The target is YlbF, a cell fate regulator of the YheA/YmcA/DUF963 family from Eubacteriales. Its site is a helical surface where hydrophobic side chains lie among polar and charged ones.

Target sequence: MSSDVFEKARALGRSIVESEEFKEVQKCENAMIGNPDAQALLKKFHELQQAQKEKQKKGQSLTKEEARDFEQVQLKIVENKTIKAFSDAQEKFQNMMNEVMKIIKESGMKAVKE

Starting minibinder, 93 residues: SELEEELDEIADEFDDILMEIQDLVNEAPEEFKEEAKKIRHLFMVNLSLYKYYVDELKKGNEEAIANIEFYIGPLEQLAEEAEELKEEVKESN

Modelled complex:
Amino acid sequence: MSSDVFEKARALGRSIVESEEFKEVQKCENAMIGNPDAQALLKKFHELQQAQKEKQKKGQSLTKEEARDFEQVQLKIVENKTIKAFSDAQEKFQNMMNEVMKIIKESGMKAVKE
Amino acid sequence: SELEEELDEIADEFDDILMEIQDLVNEAPEEFKEEAKKIRHLFMVNLSLYKYYVDELKKGNEEAIANIEFYIGPLEQLAEEAEELKEEVKESN
Repeated sequence: MSSDVFEKARALGRSIVESEEFKEVQKCENAMIGNPDAQALLKKFHELQQAQKEKQKKGQSLTKEEARDFEQVQLKIVENKTIKAFSDAQEKFQNMMNEVMKIIKESGMKAVKE
Repeated sequence: SELEEELDEIADEFDDILMEIQDLVNEAPEEFKEEAKKIRHLFMVNLSLYKYYVDELKKGNEEAIANIEFYIGPLEQLAEEAEELKEEVKESN
């Protein structure tokens, strides 16, 4: 009885990873990881974020120039085509997973009301 | 505003988590480093987009709220994956 619940959960898990939404996320992820411009932007973002965190620990604020540099890196990240493709694919996959969870909840609620 | 302050506090929490993920990348045995680096990479993408849209909201673009919300889930999921990897590293010792 409880083993049947687990077997169905495993079957659902297999269906999820075989979905077009999941495959597209993986495809876009691989393209982004392999894109030198995307990698350079994310490395720069990481460096700036660590520098900002170190200044916060010392009670310091970013200079006007530092804040502008950070904003420019963020803008380039959001404009990068492989990062945008990944973000769009991730959003579609998240929407699919939200629908899966909604279906599970609604099916359980219907069964209880009977 | 209160919402903007809450979103900044959330960003600070994720900043701390990214620092922990970086520690995992630096300290993990070689067999775990590629997975840790992948988690860090994906976390940085989502965090950078989260922060971009929080800044857009502060500039008056209220449509950014929906974008902001989409990045919280992936950030939480990746943080959980990092914790699971940390436990695998401990168990491999």

Every structure and outcome here is a computational prediction, not an assay result.

At the start, the binder's second helix lies against target Met32, Leu42, Phe45, Ile77, Val78 and Phe86. Its first helix meets the target from His46 to Lys53, and its third from Ser87 to Asn95. Each step makes replacements in the baseline, the best design so far.

## Step 1: L18N and H41Y

Q: Is the L18N, H41Y variant predicted to bind the target more tightly than the baseline?

A: No; predicted binding is far weaker, and the baseline stays. Binder Leu18 rests on target His46, and binder His41 on target Ile33 and Leu42. The variant cannot be placed reliably. Asparagine may give up useful nonpolar surface, or tyrosine may be too bulky.

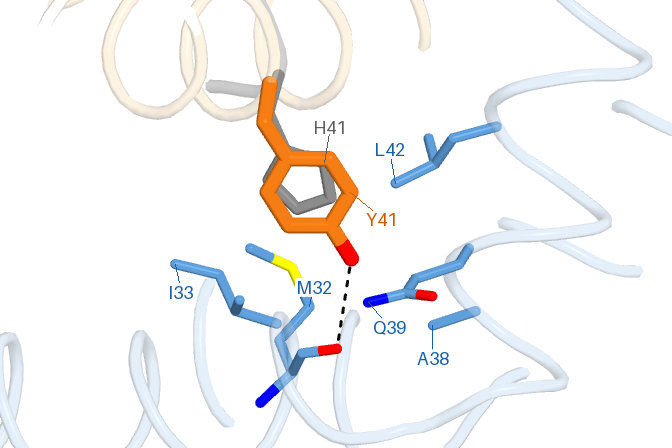
H41Y near target Ile33, Gln39 and Leu42, with the old side chain gray, the new one orange and target residues blue. Each close-up shows one of several predicted models, with close polar atoms joined by dashes; the discussion ignores those that don't recur across predictions.

## Step 2: N46V and Y52E

Q: True or false: N46V with Y52E weakens predicted binding.

A: True, by a wide margin, so neither is kept. Binder Asn46 hydrogen-bonds to target Gln90, while binder Tyr52 covers target Gln74, Leu75 and Val78. The new arrangement is uncertain, but valine's side chain cannot make that bond, and glutamate would bring charge to a largely nonpolar patch.

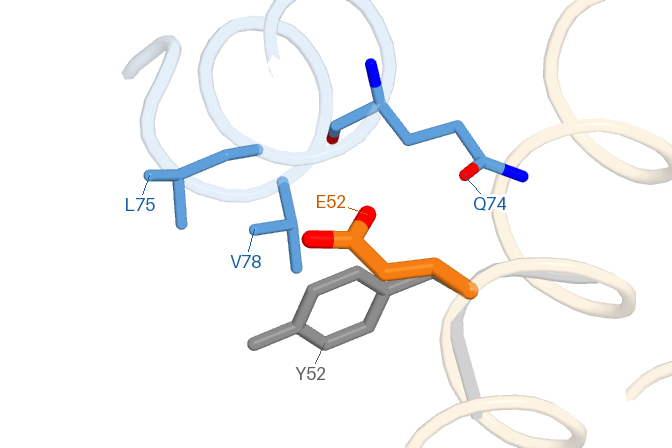
Y52E, overlaid on the earlier pose, beside target Gln74, Leu75 and Val78.

## Step 3: V45M and L49I

Q: Is the binder expected to bind better with V45M and L49I?

A: No, worse, and both are dropped. Binder Val45 nestles among target Met32, Leu42 and Phe86, and binder Leu49 touches target Val78. No dependable complex emerges. Since both replacements remain hydrophobic, the trouble is probably shape.

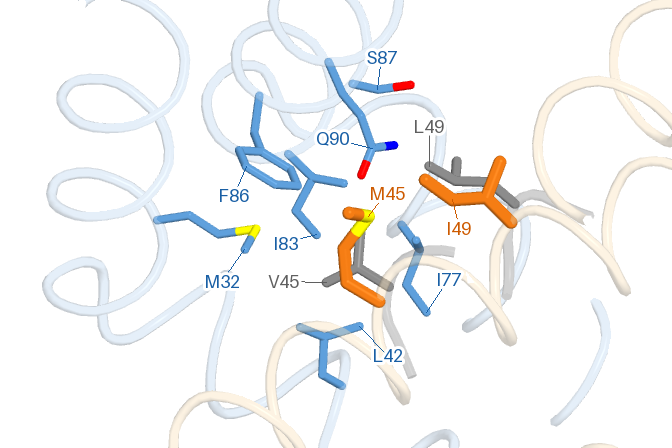
V45M and L49I among target Met32, Leu42, Ile77, Ile83 and Phe86.

## Step 4: M44Y and S48A

Q: Does the M44Y, S48A variant bind more tightly in the model?

A: No; modelled binding is weaker, and the baseline holds. Binder Met44 lies against target Leu42 and His46, and binder Ser48 against target Phe45 and Ile77. A rigid ring may fit less easily than flexible methionine, though the variant's placement is too doubtful to tell.

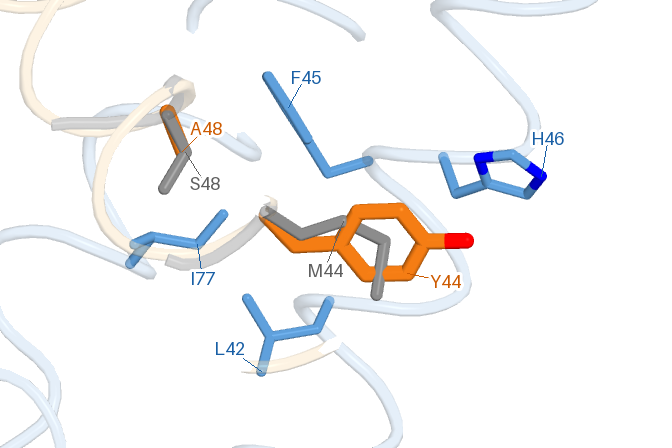
M44Y and S48A with target Leu42, Phe45, His46 and Ile77.

## Step 5: M44I and Y52H

Q: True or false: M44I with Y52H makes a weaker predicted binder.

A: True, much weaker, and the pair is discarded. How this variant sits is unresolved. Histidine may cover target Leu75 and Val78 less well than binder Tyr52 does, but the branched side chain at binder position 44 could also matter.

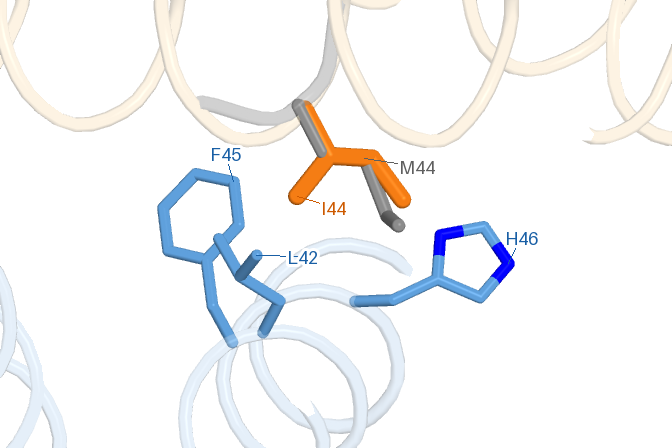
M44I, superimposed on the earlier pose, near target Leu42, Phe45 and His46.

## Step 6: L47S and Y52I

Q: Does computed binding improve with L47S and Y52I?

A: No, it is far worse, so the starting design remains the baseline. The new contacts are uncertain. Binder Leu47 only grazes target Phe45 and Gln49, so suspicion falls on losing binder Tyr52. Glutamate, histidine and isoleucine there all accompany large losses, although never as lone replacements.

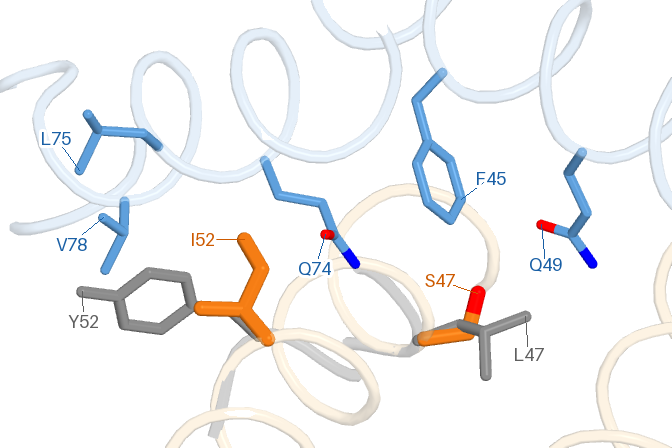
Y52I and L47S, overlaid on the earlier pose, with target Phe45, Gln49, Leu75 and Val78.

## Step 7: L49F and F70Y

Q: Is the L49F, F70Y variant predicted to bind more tightly than the baseline?

A: Yes, it is, and it becomes the baseline. Where leucine meets only target Val78, binder Phe49 also reaches Ile83 and Ser87. Binder Tyr70 stays against target Glu91 and Gln94, trading a backbone hydrogen bond with Gln94 for bonds to the backbone of Gln90 and Glu91. Fuller packing, the new bonds or both could explain the gain.

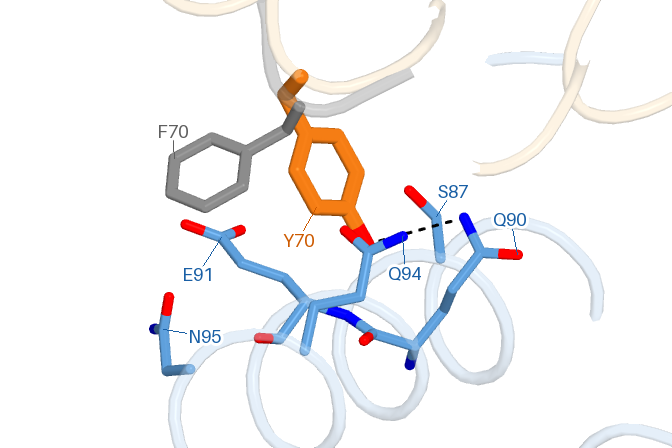
F70Y beside target Gln90, Glu91, Gln94 and Asn95.

## Step 8: D12T and F49W

Q: True or false: D12T with F49W lowers predicted affinity.

A: True, sharply, and neither is kept. Binder Asp12 hydrogen-bonds to target Lys53 and Gln56, which threonine scarcely reaches, and nearby binder Asp15 loses contacts too. Binder Trp49 gains a hydrogen bond to target Ser87 but leaves Ile83 for Lys84. The cost may come from a loosened first helix or an oversized ring.

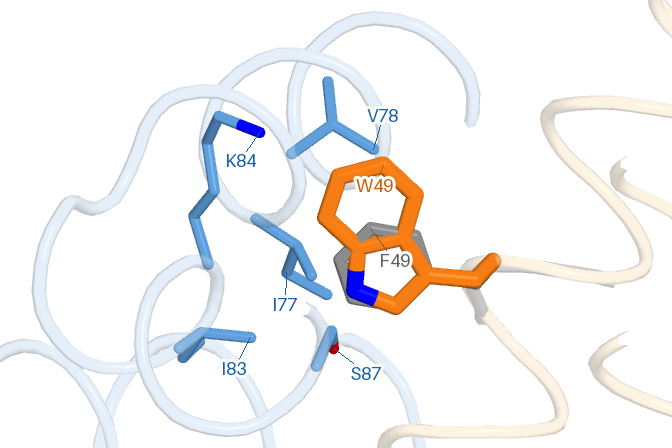
F49W among target Val78, Ile83, Lys84 and Ser87.

## Step 9: M19R and L47I

Q: Is the binder expected to bind better with M19R and L47I?

A: No, worse, so the baseline stands. Binder Met19 leans on target Lys53 and binder Leu47 on target Phe45, and both replacements leave only glancing contact. Arginine also brings a like charge near that lysine. A new salt bridge from binder Asp12 to target Lys53 apparently does not compensate.

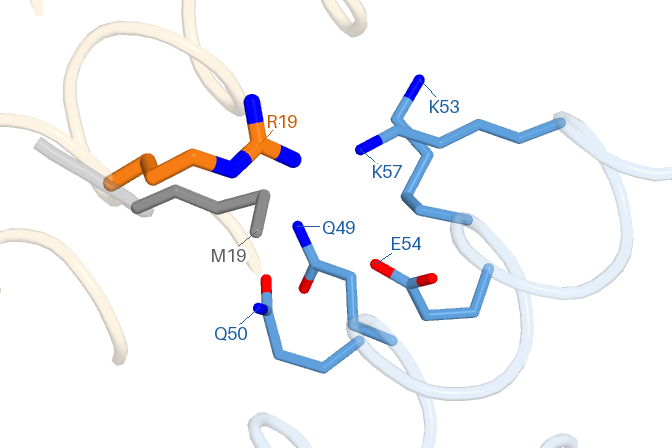
M19R near target Gln50, Lys53 and Glu54.

## Step 10: L18F and K51R

Q: Does the L18F, K51R variant bind more tightly in the model?

A: No; modelled binding is weaker, and both are dropped. Binder Phe18 keeps target His46 but loses Gln49, while binder Arg51 lies on target Phe45 as lysine does. Binder Asp15 also loses its backbone hydrogen bond to target Gln49, so extra bulk may be unsettling the first helix.

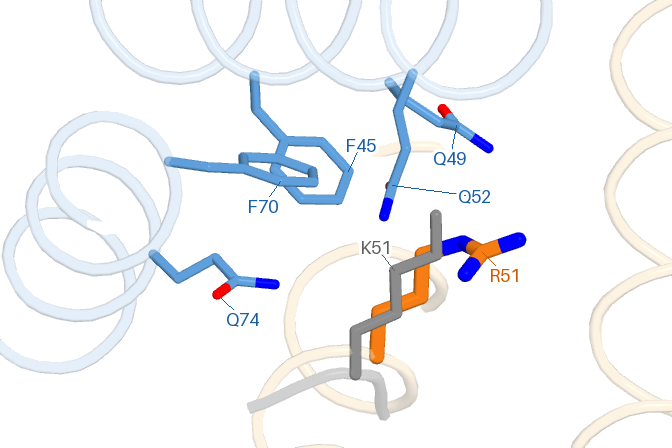
K51R beside target Phe45, Gln49 and Gln52.

## Step 11: L42A and Y70R

Q: True or false: L42A with Y70R weakens predicted binding.

A: False; predicted binding strengthens, giving a new baseline. Binder Arg70 exchanges tyrosine's bonds to the target backbone at Gln90 and Glu91 for hydrogen bonds to target Ser87 and salt bridges with Asp88 and Glu91. Binder Ala42 keeps target Phe86 but loses Glu29, whose salt bridge with binder Lys38 also goes. Matching the acidic patch with a positive charge plausibly outweighs those losses.

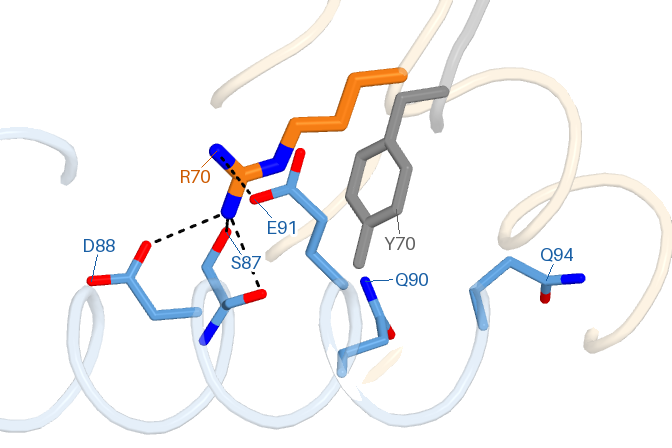
Y70R with target Ser87, Asp88 and Glu91.

## Step 12: M19D and S48I

Q: Does computed binding improve with M19D and S48I?

A: No, it is about the same, and the baseline stays. Binder Met19 hardly engages the target here, whereas aspartate forms a salt bridge with target Lys53. Binder Ile48 keeps target Phe45 and Ile77 and adds a backbone hydrogen bond to Gln74. Packing lost by binder Asp15, Gln22 and Leu47 may cancel these gains.

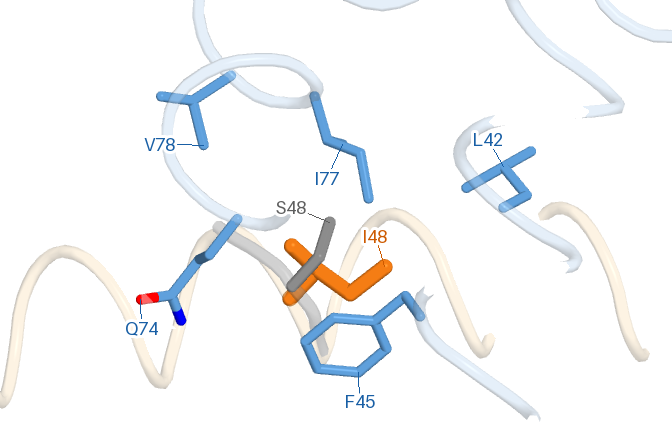
S48I among target Phe45, Gln74 and Ile77.

## Step 13: M44I and R70F

Q: Is the M44I, R70F variant predicted to bind more tightly than the baseline?

A: No, predicted binding is essentially unchanged, and the pair is not adopted. Binder Ile44 adds target Phe45 to its contacts with Leu42 and His46. Binder Phe70 rests on target Glu91 and Gln94 without arginine's polar bonds. The effects may offset each other, or both may be small.

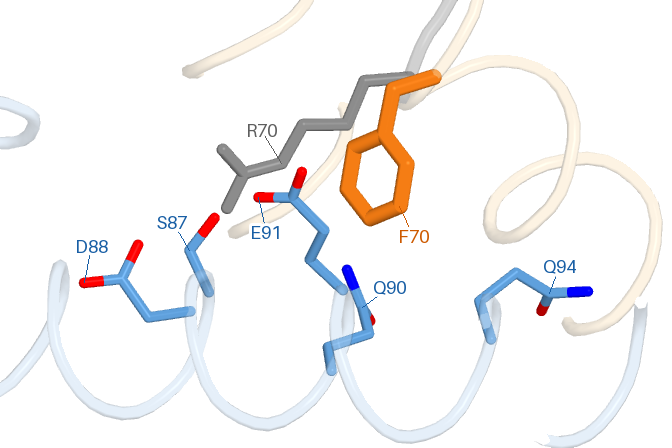
R70F near target Asp88, Glu91 and Gln94.

## Step 14: V45I and R70F

Q: True or false: V45I with R70F makes a weaker predicted binder.

A: True, far weaker, so both are discarded. Binder Phe70 again gives up the salt bridges. Binder Ile45 meets the same target residues as valine, Met32, Leu42, Ile83 and Phe86, while binder Lys51 leaves target Phe45. Since step 13 shares R70F, crowding by the extra carbon is a reasonable suspect, though this variant also lacks M44I.

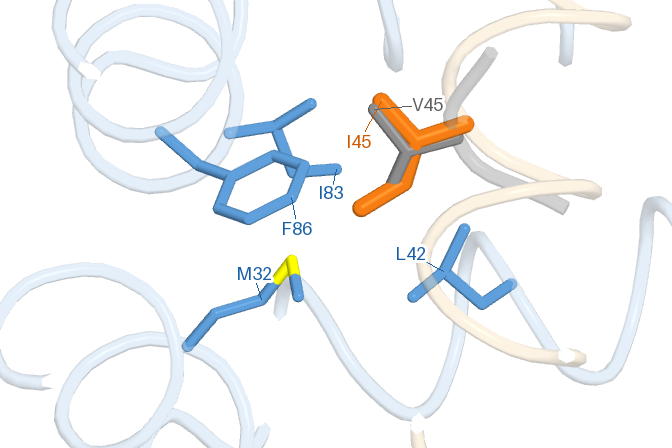
V45I among target Met32, Leu42, Ile83 and Phe86.

## Step 15: H41N and F49I

Q: Is the binder expected to bind better with H41N and F49I?

A: No, much worse, and the baseline holds. Binder His41 hydrogen-bonds to target Gln39, and binder Phe49 spans target Ile77, Val78, Ile83 and Ser87. The smaller replacements may fall short of these partners, but there is no trustworthy structure to confirm it.

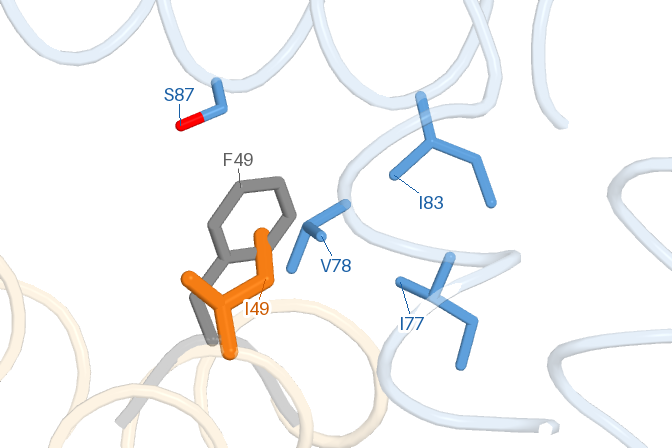
F49I, superimposed on the earlier pose, with target Ile77, Val78, Ile83 and Ser87.

## Step 16: A42L and M44I

Q: Does the A42L, M44I variant bind more tightly in the model?

A: Yes, modelled binding is tighter, and both are carried forward. The restored binder Leu42 reaches target Glu29 as well as Phe86, and binder Ile44 meets target Leu42 and His46 as methionine does. Binder His41 gains packing against target Met32 and Leu42, while binder Gln22 and Lys38 lose contacts. The second helix may be seated more snugly, which hints that step 11 owes its gain to arginine more than alanine.

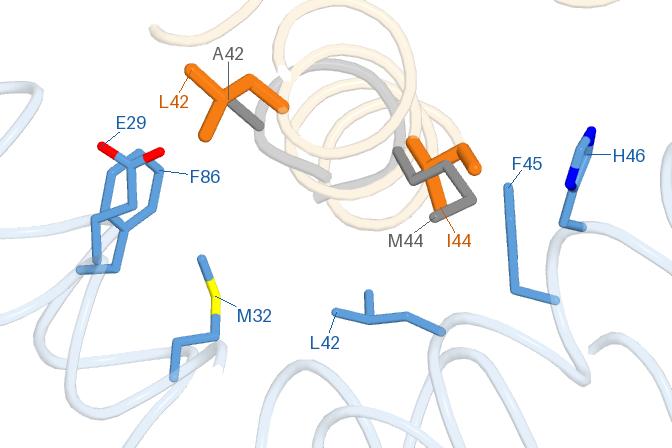
M44I and A42L with target Glu29, Leu42, His46 and Phe86.

## Step 17: D15Q and S48V

Q: True or false: D15Q with S48V lowers predicted affinity.

A: True, so neither is kept. Binder Gln15 still hydrogen-bonds to target Gln49, but loses the backbone bond to it and the negative charge beside target Lys53. Binder Val48 adds target Gln74 to Phe45 and Ile77. With other contacts both gained and lost, the cause is unclear.

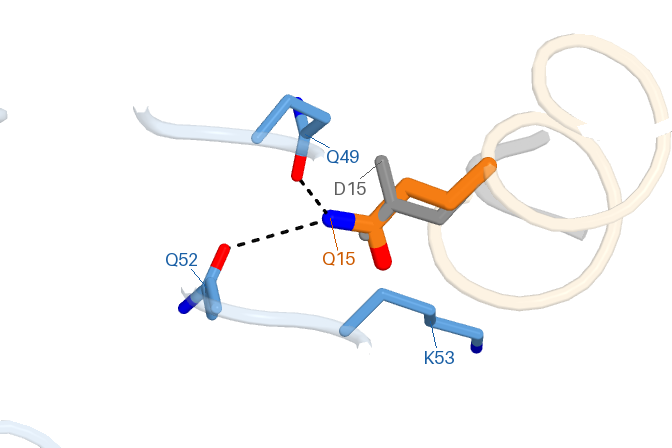
D15Q beside target Gln49, Gln52 and Lys53.

## Step 18: D15L and L18Y

Q: Does computed binding improve with D15L and L18Y?

A: No, it worsens, and the baseline stands. Binder Leu15 touches target Gln49 and Lys53 without aspartate's hydrogen bonds. Binder Tyr18 gains a hydrogen bond to target His46 but leaves Gln49. Binder Ile44 and Leu47 lose their packing, perhaps because the larger ring props the surfaces apart.

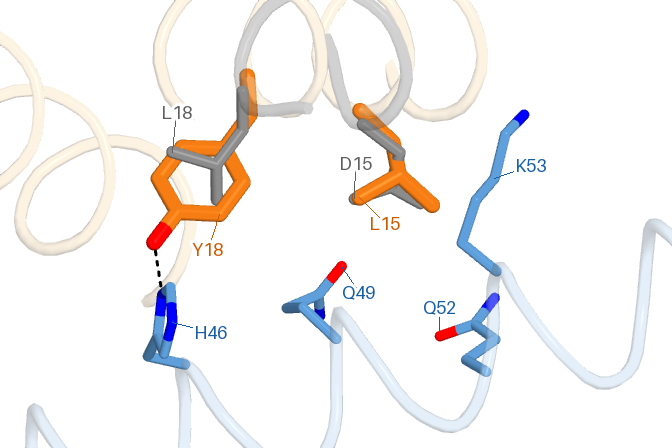
D15L and L18Y near target His46, Gln49 and Lys53.

## Step 19: R70F and P74V

Q: Is the R70F, P74V variant predicted to bind more tightly than the baseline?

A: No; predicted binding is far weaker, and both are dropped. In the baseline, binder Arg70 pairs with target Asp88 and Glu91, and binder Pro74 rests on target Gln90. The variant docks differently, with binder Phe70 on target Lys43 and His46 and binder Val74 also on His46. Changing both may remove the third helix's anchorage.

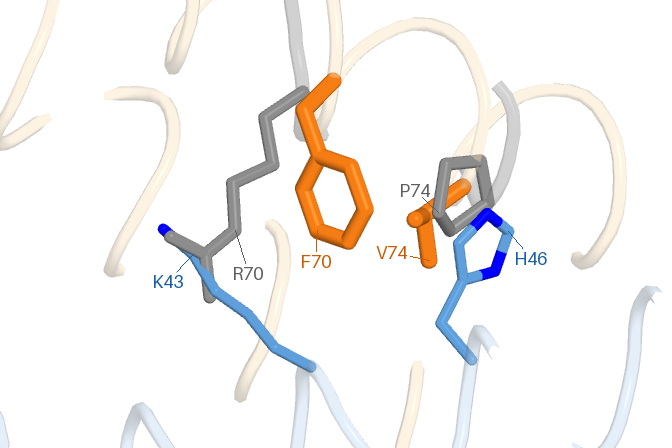
R70F and P74V near target Lys43 and His46, with the old binder overlaid on the new pose.

## The best design and what the target wants

The best design comes from step 16 and differs from the start by M44I, L49F and F70R. It is predicted to bind far better than the start, with a confidently modelled interface.

Final sequence: SELEEELDEIADEFDDILMEIQDLVNEAPEEFKEEAKKIRHLFIVNLSFYKYYVDELKKGNEEAIANIERYIGPLEQLAEEAEELKEEVKESN

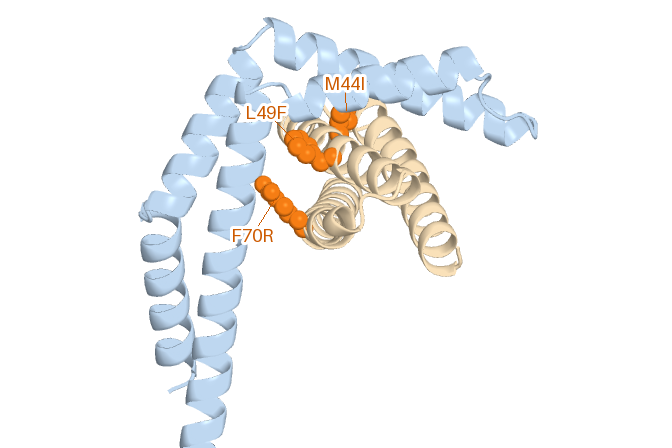
The whole final complex, with the target pale blue, the binder pale orange and side chains that differ from the start as orange spheres.

Because the replacements come in pairs, preferences at single positions are inferences. The predictions favor a closely fitted second helix at the center of the interface: compact binder Val45 among target Met32, Leu42 and Phe86, binder Phe49 across target Ile77, Val78 and Ile83, and binder Tyr52 over target Leu75 and Val78. Binder His41, Leu42, Ile44 and Leu47 complete this packing with medium-sized side chains.

On the flanks, the predictions favor matched charges and hydrogen bonds. Binder Arg70 suits target Ser87, Asp88 and Glu91, with binder Pro74 on target Gln90. Binder Asp15 suits target Gln49 and Lys53, with binder Leu18 alongside on target His46.

The changes to avoid in the binder, as modelled, are replacing Tyr52 or His41, enlarging Val45, putting isoleucine or tryptophan at 49, placing a ring at 18, neutralizing Asp15, and removing Arg70 and Pro74 together. A new contact seems worth having only when it outweighs what its neighbors lose.